# Fitting an antibody to a Nocardia TOBE domain

A surface made of strands and loops poses a mixed chemical problem. Nonpolar side chains lie beside charged ones and exposed backbone, and a binder has to cover the greasy parts without leaving polar groups short of partners. Here that surface belongs to a TOBE domain-containing protein from Nocardia, and the binder is an antibody Fv.

Target sequence: MLVTLLTDMPTGKSGMVRSHGGEWPAVWVGTSPGVGGVQYDVEIEVDDEHSKIEVCGSNSPREGIYLKDEGLKVCGTVNTVYEDGIIALDLKPGNLLLEIQSQSSEMHVGQVVCVSPSVISIFPTGI

Starting antibody: VH: EVQLVQSGAEVKKPGASVKVSCKASGYNIIYAQHHWVRQAPGQGLEWIGYIFLLIDERTYRRKFQGRVTMTADTSTSTVYMELSSLRSEDTAVYYCARKGNSPGYNRGLAYWGQGTLVTVSS VL: DVQVTQSPSSLSASVGDRVTITCRSSQSLTDLDGYSLLSWYLHKPGKAPQLLIYEASNRASGVPDRFSGSGSGTDFTLTISSLQPEDFATYYCQQSLLLPYTFGQGTKVEIK

Backbone model:
């Protein structure tokens, strides 16, 4: 997914980034320092230890990365369900791989699901 | 109701430090960006920096780097800006501001404290 | 850093006049979604600044409809359609495309 850094972000530094759909906080984990004002093609990771996967109903937010008054929310459509307990979400923009923890619900392709991570990490992919 | 209430006016000597407080009510300060802006006499508005507790992030304008520190106390819902090694040109009204609610969009600095006059004189 | 420059630096006007203030950015303020990340503020001595316009053209909550913003990319305009006694103040544009945020030098609107 395409993001612009709002300021210089050395490896491990938090900062604000901008993608299609809005601005959100991230940690830059690229091996080279991120440069403010530069647009990168990135992949995202979330801390799944404190995240609960919620299946969204008709009044849930659409796909995207949101900064709410109660924290971060990342919502996507289930694109693929892997046998090893991993799902791929389409965030529009971008994709996210989630490890399904001990959840009682079964995930299906086409469902909209949300997580509430404490941290989003980003790293450049295609250079 | 979102409200920002700042500490009172201060008079300082050159070389001293000042710590301005900004008490927030009506929201959780962890999930909001708090920006600091000043206005020196006869001058325009000048952005100093911001603090965002959710990601433990602080960014300061280069001219203030090394002299400014922004902190917060979540138990009192209070954000602080400390400016050290004060000079006469640091005489200004200092404002705290909260960025508006943003479900993914930029909404400007929608909420402001009343300002704190800091006078630096020998 | 992104720089923004206002014109004029000051103007004199009467109640009921139409007032136009311009702001120019050193680079395009357009985001990936086509929004221009420029805000306008009203500031009076002894009071806090007040957000008037965000995203170039959106009025903030409680701002009268005589205030309007227009423009995109690098060129922006604040218009006051009929100046009121409470509108004599200094006006600032501000970019939020990149950090550090930067303000224009201000435009003082004075009574004639």
């Amino acid at each position: 997914m395409l993001v612009t850094l709002l300021t210089d972000m050395p490896t491990g530094k938090s900062g604000m980034v901008r993608s299609h759909g809005g601005e959100w906080p991230a940690v830059w984990v690229g091996t080279s320092p991120g440069v403010g004002g530069v647009q990168y093609d990135v992949e995202i990771e979330v801390d799944d230890e404190h995240s609960k996967i919620e299946v969204c109903g008709s009044n849930s937010p659409r796909e995207g990365i949101y900064l709410k008054d109660e924290g971060l929310k990342v919502c996507g459509t289930v694109n693929t369900v892997y046998e090893d307990g991993i799902i791929a979400l389409d965030l529009k923009p971008g994709n996210l791989l989630l490890e399904i923890q001990s959840q009682s619900s079964e995930m299906h392709v086409g469902q909209v699901v949300c997580v509430s991570p404490s941290v989003i990490s980003i790293f450049p992919t295609g250079i | 109701e979102v409200q920002l209430v700042q500490s009172g006016a201060e008079v300082k000597k050159p070389g001293a430090s000042v710590k301005v407080s900004c008490k927030a009510s009506g929201y959780n300060i962890i999930y909001a960006q708090h920006h600091w802006v000043r206005q020196a006499p006869g001058q325009g508005l000048e952005w100093i920096g911001y603090i965002f507790l959710l990601i433990d992030e602080r960014t300061y304008r280069r001219k203030f780097q090394g002299r400014v520190t922004m902190t917060a106390d979540t138990s009192t819902s209070t954000v602080y800006m400390e400016l050290s090694s004060l000079r006469s040109e640091d005489t200004a009204v200092y404002y705290c501001a909260r960025k508006g609610n943003s479900p993914g969009y930029n909404r400007g600095l929608a909420y402001w404290g009343q300002g704190t006059l800091v006078t630096v004189s020998s | 850093d992104v720089q923004v420059t206002q014109s004029p630096s000051s103007l004199s006007a009467s109640v009921g006049d139409r007032v136009t203030i311009t702001c120019r950015s050193s680079q395009s303020l357009t985001d990936l979604d086509g929004y221009s990340l420029l805000s306008w503020y009203l500031h009076k001595p002894g009071k806090a600044p007040q957000l008037l316009i965000y995203e170039a053209s959106n009025r903030a909550s409680g701002v009268p409809d005589r205030f309007s913003g227009s423009g995109s990319g690098t060129d922006f305009t604040l218009t006051i359609s009929s100046l009121q006694p409470e509108d004599f103040a200094t006006y600032y544009c501000q970019q939020s495309l990149l950090l550090p945020y930067t303000f224009g030098q201000g435009t003082k609107v004075e009574i004639k």

All structures and outcomes below are predictions from a structural model, plausible but untested by experiment. Numbering runs sequentially along each chain. Each mutant is built from and compared with the parent, meaning the best design so far.

## The acidic loop and the central strands

The first mutant, heavy-chain Tyr31→Phe/Tyr105→Phe, leaves predicted affinity about the same, and the parent stays. Heavy-chain Phe31 lies against target Asp69, Glu70 and Gly71 just as the tyrosine does, suggesting that the hydroxyl adds little. Heavy-chain Tyr105 only grazes target Gly21 and Gly22, and its replacement makes no lasting contact.

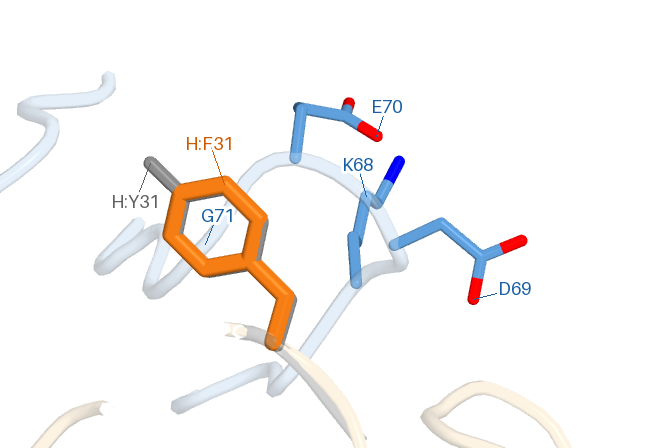
Heavy-chain Tyr31→Phe beside target Lys68 to Gly71, with the old side chain gray, the new one orange and target residues blue. These views use one predicted model apiece and draw its polar contacts as dashes; the discussion ignores those that don't recur across predictions.

With heavy-chain Gly104→Thr/light-chain Leu37→Tyr, predicted binding is weaker. The glycine forms a backbone-to-backbone hydrogen bond with target Glu23, whereas threonine merely brushes target Gly21. Light-chain position 37 still meets target Arg18, but light-chain Leu32 leaves target Ser19 and His20. A branched residue may disfavor a loop shape that glycine allows, although the bulkier tyrosine could also contribute.

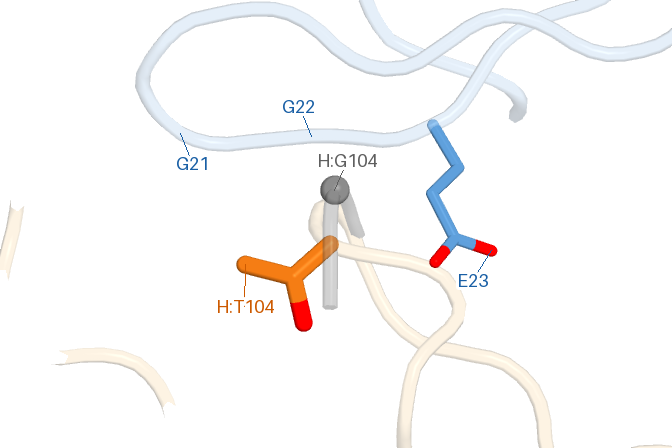
Heavy-chain Gly104→Thr near target Gly21, Gly22 and Glu23.

Heavy-chain Tyr31→Asn/light-chain Asp33→Ser is expected to reduce affinity sharply. The asparagine gains a hydrogen bond to the backbone of target Asp69 but no longer covers Glu70. The serine keeps the hydrogen bonds to target His20 and Gly21, yet both it and light-chain Leu32 stop packing against His20. Hydrogen bonds from smaller side chains apparently cannot make up for the lost surface.

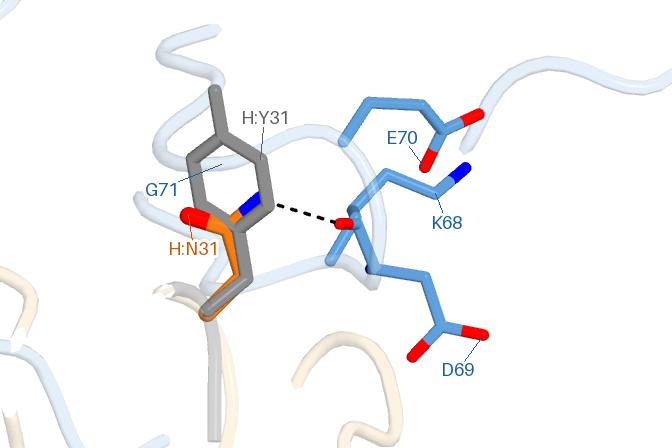
Heavy-chain Tyr31→Asn beside target Lys68 to Gly71.

The heavy-chain Tyr50→Met/Arg58→Asp mutant underperforms in silico. The tyrosine rests on target Met16 and the arginine skims target Lys13, while neither replacement holds a contact. Light-chain Leu99 also loses its packing against target Leu6 and Thr7. A flexible methionine may be a poor substitute for a rigid ring, though the charge reversal cannot be excluded.

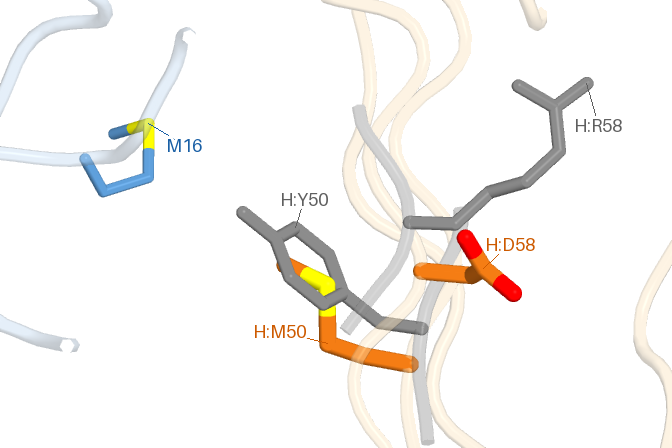
Heavy-chain Tyr50→Met/Arg58→Asp with target Met16.

For heavy-chain Gln33→Leu/light-chain Tyr35→Asp, predicted affinity rises, and this mutant becomes the parent. Glutamine hardly reaches target Met16, but leucine packs against it, a natural nonpolar pairing. Heavy-chain Pro103 now meets target Leu67, and heavy-chain Gly104 bonds to that residue's backbone. These gains seem to outweigh losing the salt bridge from heavy-chain Arg98 to target Asp69 and the hydrogen bond from heavy-chain Ile55 to target Ser14. Light-chain position 35 has no stable contact before or after, so leucine is the likelier cause, but the swaps are not tested separately.

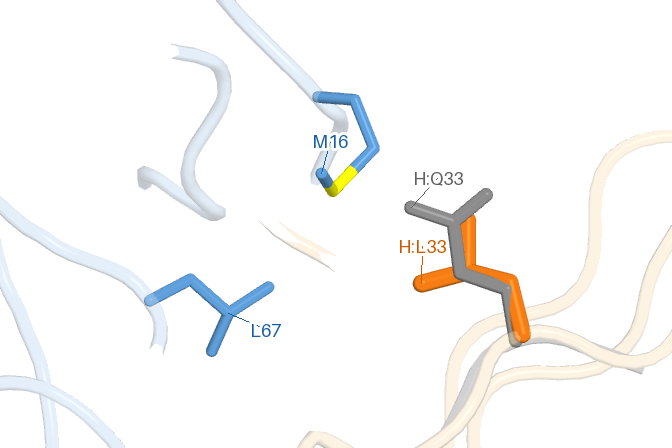
Heavy-chain Gln33→Leu with target Met16 and Leu67.

## Around target His20 and Glu23

Heavy-chain Lys99→Pro/light-chain Leu32→Ile makes little difference to predicted binding and is not kept. Proline removes the lysine's salt bridge to target Glu23, but heavy-chain Arg107 forms one instead, and heavy-chain Arg98 regains target Asp69. That may offset the lost packing of heavy-chain Pro103 and the lost bond from heavy-chain Gly104 to target Glu23. The isoleucine touches target Leu2 and His20, giving up Ser19 and a backbone hydrogen bond to His20.

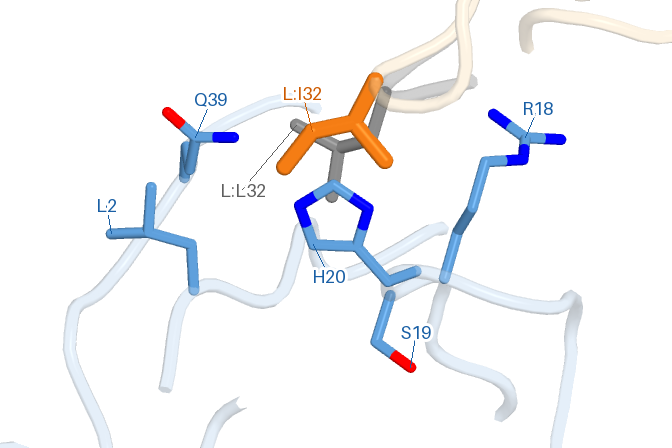
Light-chain Leu32→Ile among target Leu2, Arg18, Ser19, His20 and Gln39.

Predicted affinity falls with light-chain Leu32→Tyr/Asp33→Met. The tyrosine hydrogen-bonds to the backbone of target Leu2 and His20, but no longer packs against the histidine. Methionine does touch that residue, yet lacks the aspartate's hydrogen bonds to target His20 and Gly21. Losing these polar links is a plausible cost.

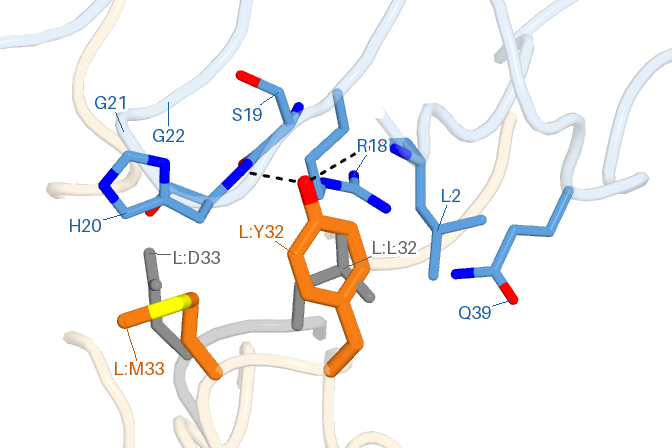
Light-chain Leu32→Tyr/Asp33→Met with target Leu2, Arg18 to Gly22, and Gln39.

## The patch at target Met16 and Leu67

Heavy-chain Leu33→Phe/Pro103→Thr underperforms badly in silico. In the parent, the leucine covers target Met16 and the proline lies on target Leu67 and Lys68. The mutant cannot be placed reliably on the target, so there are no new contacts to interpret. Crowding by the ring and loosening of the loop are both possibilities.

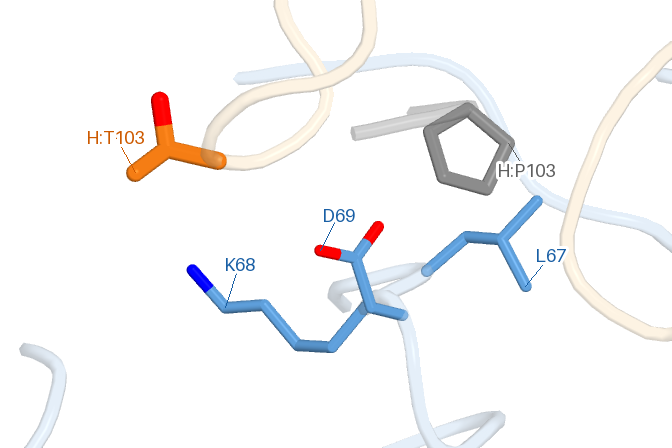
Heavy-chain Pro103→Thr near target Leu67, Lys68 and Asp69, with the mutant laid onto the parent's pose.

Predicted binding is much weaker for heavy-chain Leu33→Glu/light-chain Leu32→Ile. Glutamate gives up the packing against target Met16 and brings a negative charge near target Glu23. Heavy-chain Gly104 loses its backbone bonds to target Glu23 and Leu67. The isoleucine contacts target Leu2, Ser19 and His20 and is tolerated in an earlier pairing, so suspicion falls mainly on the acid.

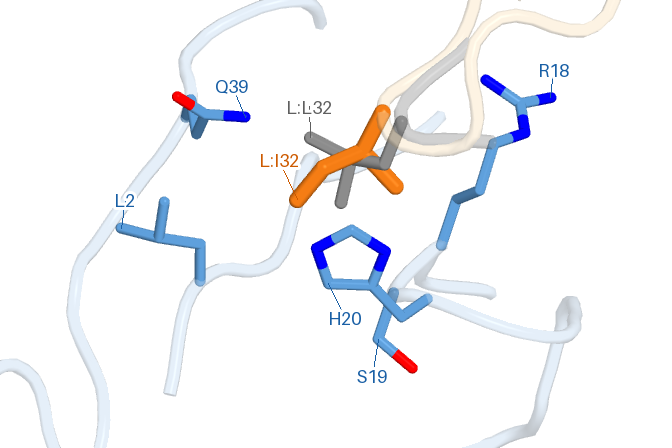
Light-chain Leu32→Ile beside target Leu2, Arg18 to His20, and Gln39.

Heavy-chain Leu33→Glu/light-chain Leu97→Lys is expected to reduce affinity greatly. The lysine preserves the backbone hydrogen bond to target Arg18. The glutamate again sits near target Glu23 instead of covering Met16, and heavy-chain Pro103 and Gly104 let go of target Leu67. Similar damage with different partner swaps suggests that an acid at heavy-chain position 33 is the shared problem.

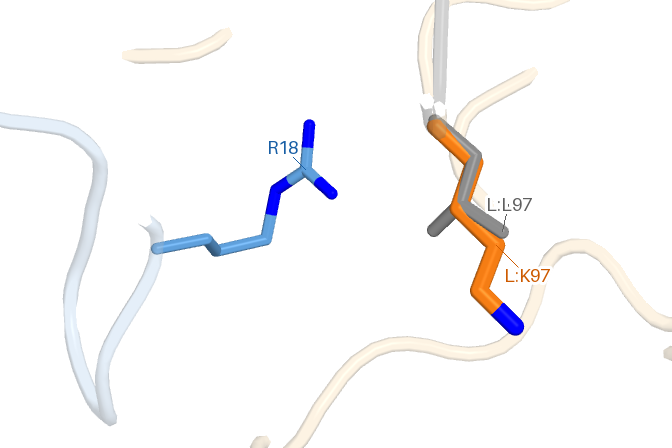
Light-chain Leu97→Lys with target Arg18.

## The flanks at target Asp69 and Ser19

With heavy-chain Tyr31→Phe/light-chain Leu32→Ile, predicted affinity falls. The ring still covers target Asp69 to Gly71, while isoleucine retains only packing against target His20. Heavy-chain Pro103 leaves target Leu67 and Lys68, and heavy-chain Gly104 loses its bond to target Glu23. Each swap, and these same losses, also occur in earlier mutants that match their parent, so the contacts do not fully explain the decline.

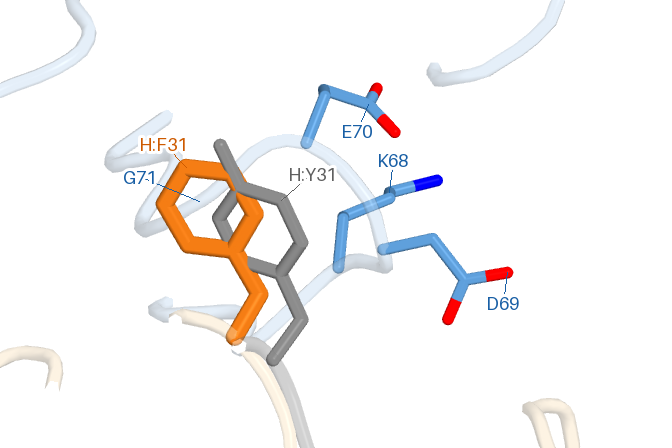
Heavy-chain Tyr31→Phe with target Lys68, Asp69, Glu70 and Gly71.

Light-chain Leu32→Phe/Ser96→Gln performs about as well as the parent in silico and is set aside. Phenylalanine spreads beyond target Ser19 and His20 to Leu2, Val3, Arg18 and Gln39, but drops the backbone hydrogen bond to His20. Glutamine bonds to target Arg18 through its backbone, as serine does. A wider footprint need not mean stronger predicted binding.

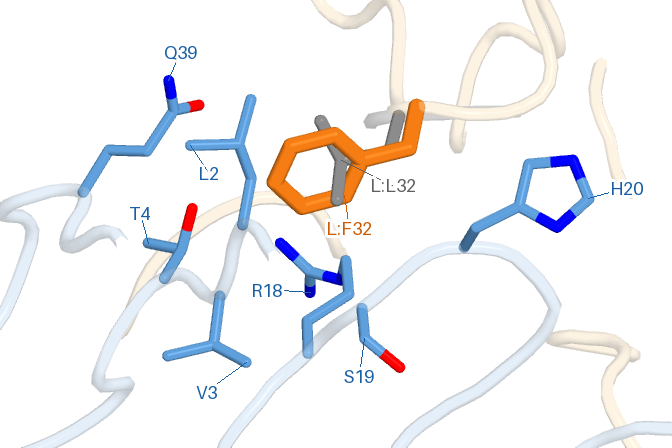
Light-chain Leu32→Phe among target Leu2 to Thr4, Arg18 to His20, and Gln39.

For heavy-chain Asn106→Phe/light-chain Leu32→Ile, predicted binding is essentially unchanged, and the parent stands. Phenylalanine trades the asparagine's hydrogen bond to target Glu23 for packing along Gly21 to Glu23, and isoleucine touches only target Ser19. Heavy-chain Tyr105 takes over target Leu67 from heavy-chain Pro103 and Gly104, while heavy-chain Arg98 and Asn101 engage target Asp69. The loop seems to find a different arrangement of similar worth.

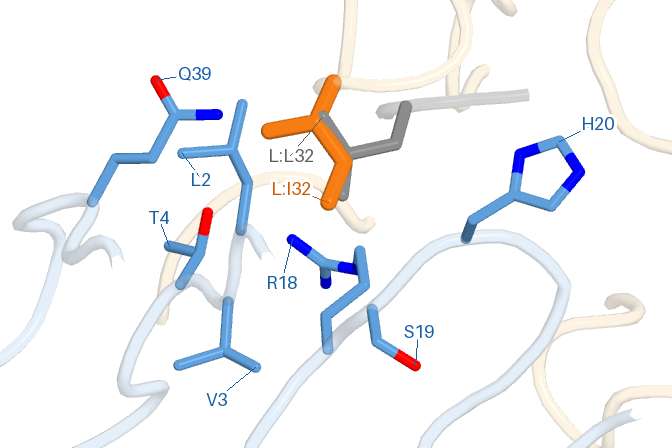
Light-chain Leu32→Ile near target Leu2 to Thr4, Arg18 to His20, and Gln39.

## From target Leu6 and Thr7 across to the acidic loop

Light-chain Leu97→Phe/Leu99→Phe is expected to enhance affinity, and both swaps pass into the new parent. Light-chain Phe97 keeps the backbone hydrogen bond to target Arg18. Light-chain Phe99 still lies on target Leu6 and Thr7, though the backbone bond to Leu6 disappears. The rings may fill space better or steady their loop, but no new contact accounts for the gain, and neither swap can take sole credit.

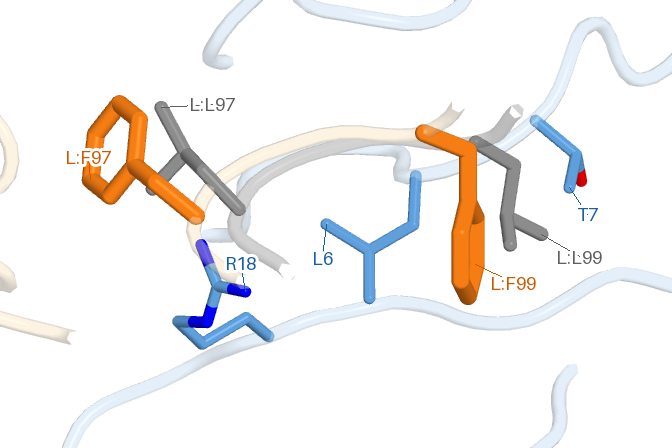
Light-chain Leu97→Phe/Leu99→Phe with target Leu6, Thr7 and Arg18.

Heavy-chain Tyr50→Met/Pro103→Phe gives weaker predicted binding. The tyrosine's faint contact with target Thr7 and Met16 vanishes. Where proline spans target Leu67 to Asp69, phenylalanine reaches only Lys68. Heavy-chain Gly104 loses its backbone bonds to target Glu23 and Leu67, and heavy-chain Asn106 its bond to Glu23. Proline may hold this loop in register, although the methionine swap also appears in an earlier underperforming mutant.

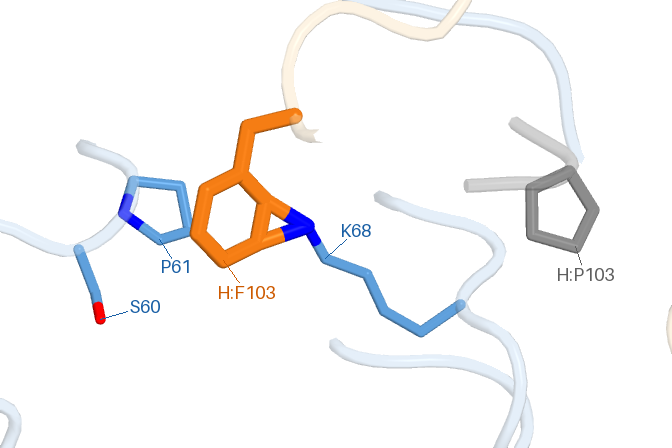
Heavy-chain Pro103→Phe near target Ser60, Pro61 and Lys68, with the parent laid onto the mutant's pose.

With heavy-chain Tyr31→Ser/light-chain Phe99→Lys, predicted affinity falls steeply. Serine hydrogen-bonds to the backbone of target Asp69 but uncovers Glu70 and Gly71. Lysine restores the backbone bond to target Leu6 yet packs only against Thr7. Both swaps exchange an aromatic surface for a hydrogen bond, which seems a poor trade here.

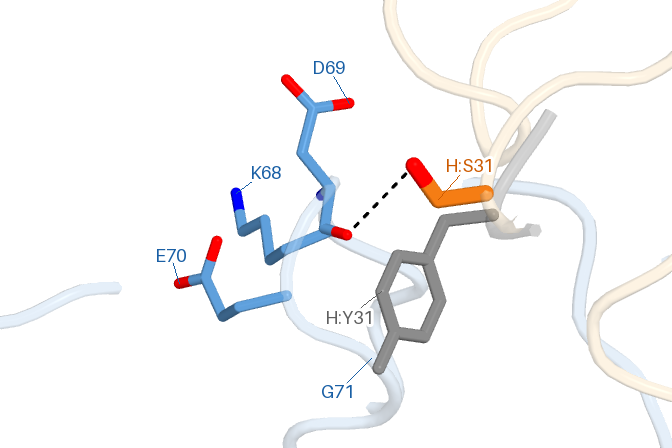
Heavy-chain Tyr31→Ser beside target Lys68 to Gly71.

## The interface as a whole

The best design carries heavy-chain Gln33→Leu and light-chain Tyr35→Asp/Leu97→Phe/Leu99→Phe. Its predicted binding is far stronger than the starting antibody's, and its interface is modelled with confidence.

Final antibody: VH: EVQLVQSGAEVKKPGASVKVSCKASGYNIIYALHHWVRQAPGQGLEWIGYIFLLIDERTYRRKFQGRVTMTADTSTSTVYMELSSLRSEDTAVYYCARKGNSPGYNRGLAYWGQGTLVTVSS VL: DVQVTQSPSSLSASVGDRVTITCRSSQSLTDLDGDSLLSWYLHKPGKAPQLLIYEASNRASGVPDRFSGSGSGTDFTLTISSLQPEDFATYYCQQSFLFPYTFGQGTKVEIK

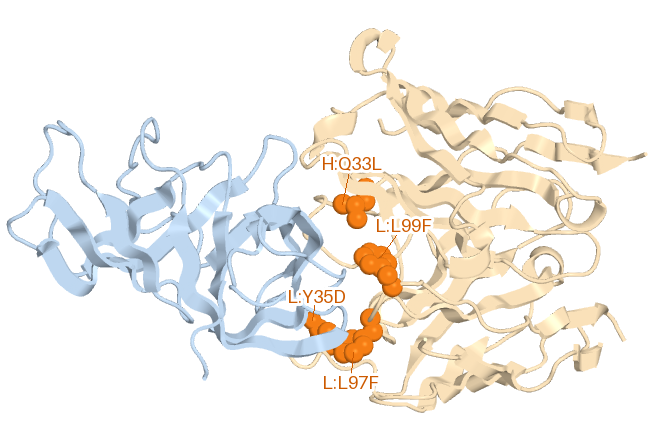
The whole final complex, with the target pale blue, the binder pale orange and side chains that differ from the start as orange spheres.

The predictions favor nonpolar cover for target Met16, Pro25 and Leu67, supplied by heavy-chain Leu33, Phe52 and Ile55, with Tyr50 retained nearby. Next to this patch they favor heavy-chain Pro103 and Gly104, which respectively pack against the target and pair with its backbone. Heavy-chain Lys99 and Asn106 give target Glu23 polar partners, though both appear replaceable when the loop finds other contacts. Heavy-chain position 31 does best with an aromatic ring across target Asp69 to Gly71.

On the light chain, the predictions favor phenylalanines at positions 97 and 99, taken as a pair, and an Asp33 that both packs against and hydrogen-bonds to target His20. Light-chain positions 96 and 97 hold target Arg18 through their backbones, while no mutant that replaces light-chain Leu32 improves on its parent.

The changes to avoid, bearing in mind that all are tested in pairs, are an acid at heavy-chain position 33, replacements for heavy-chain Pro103 or Gly104, and polar side chains in place of the rings at heavy-chain position 31 and light-chain position 99. In these models, a new hydrogen bond seldom repays the packing given up to make it.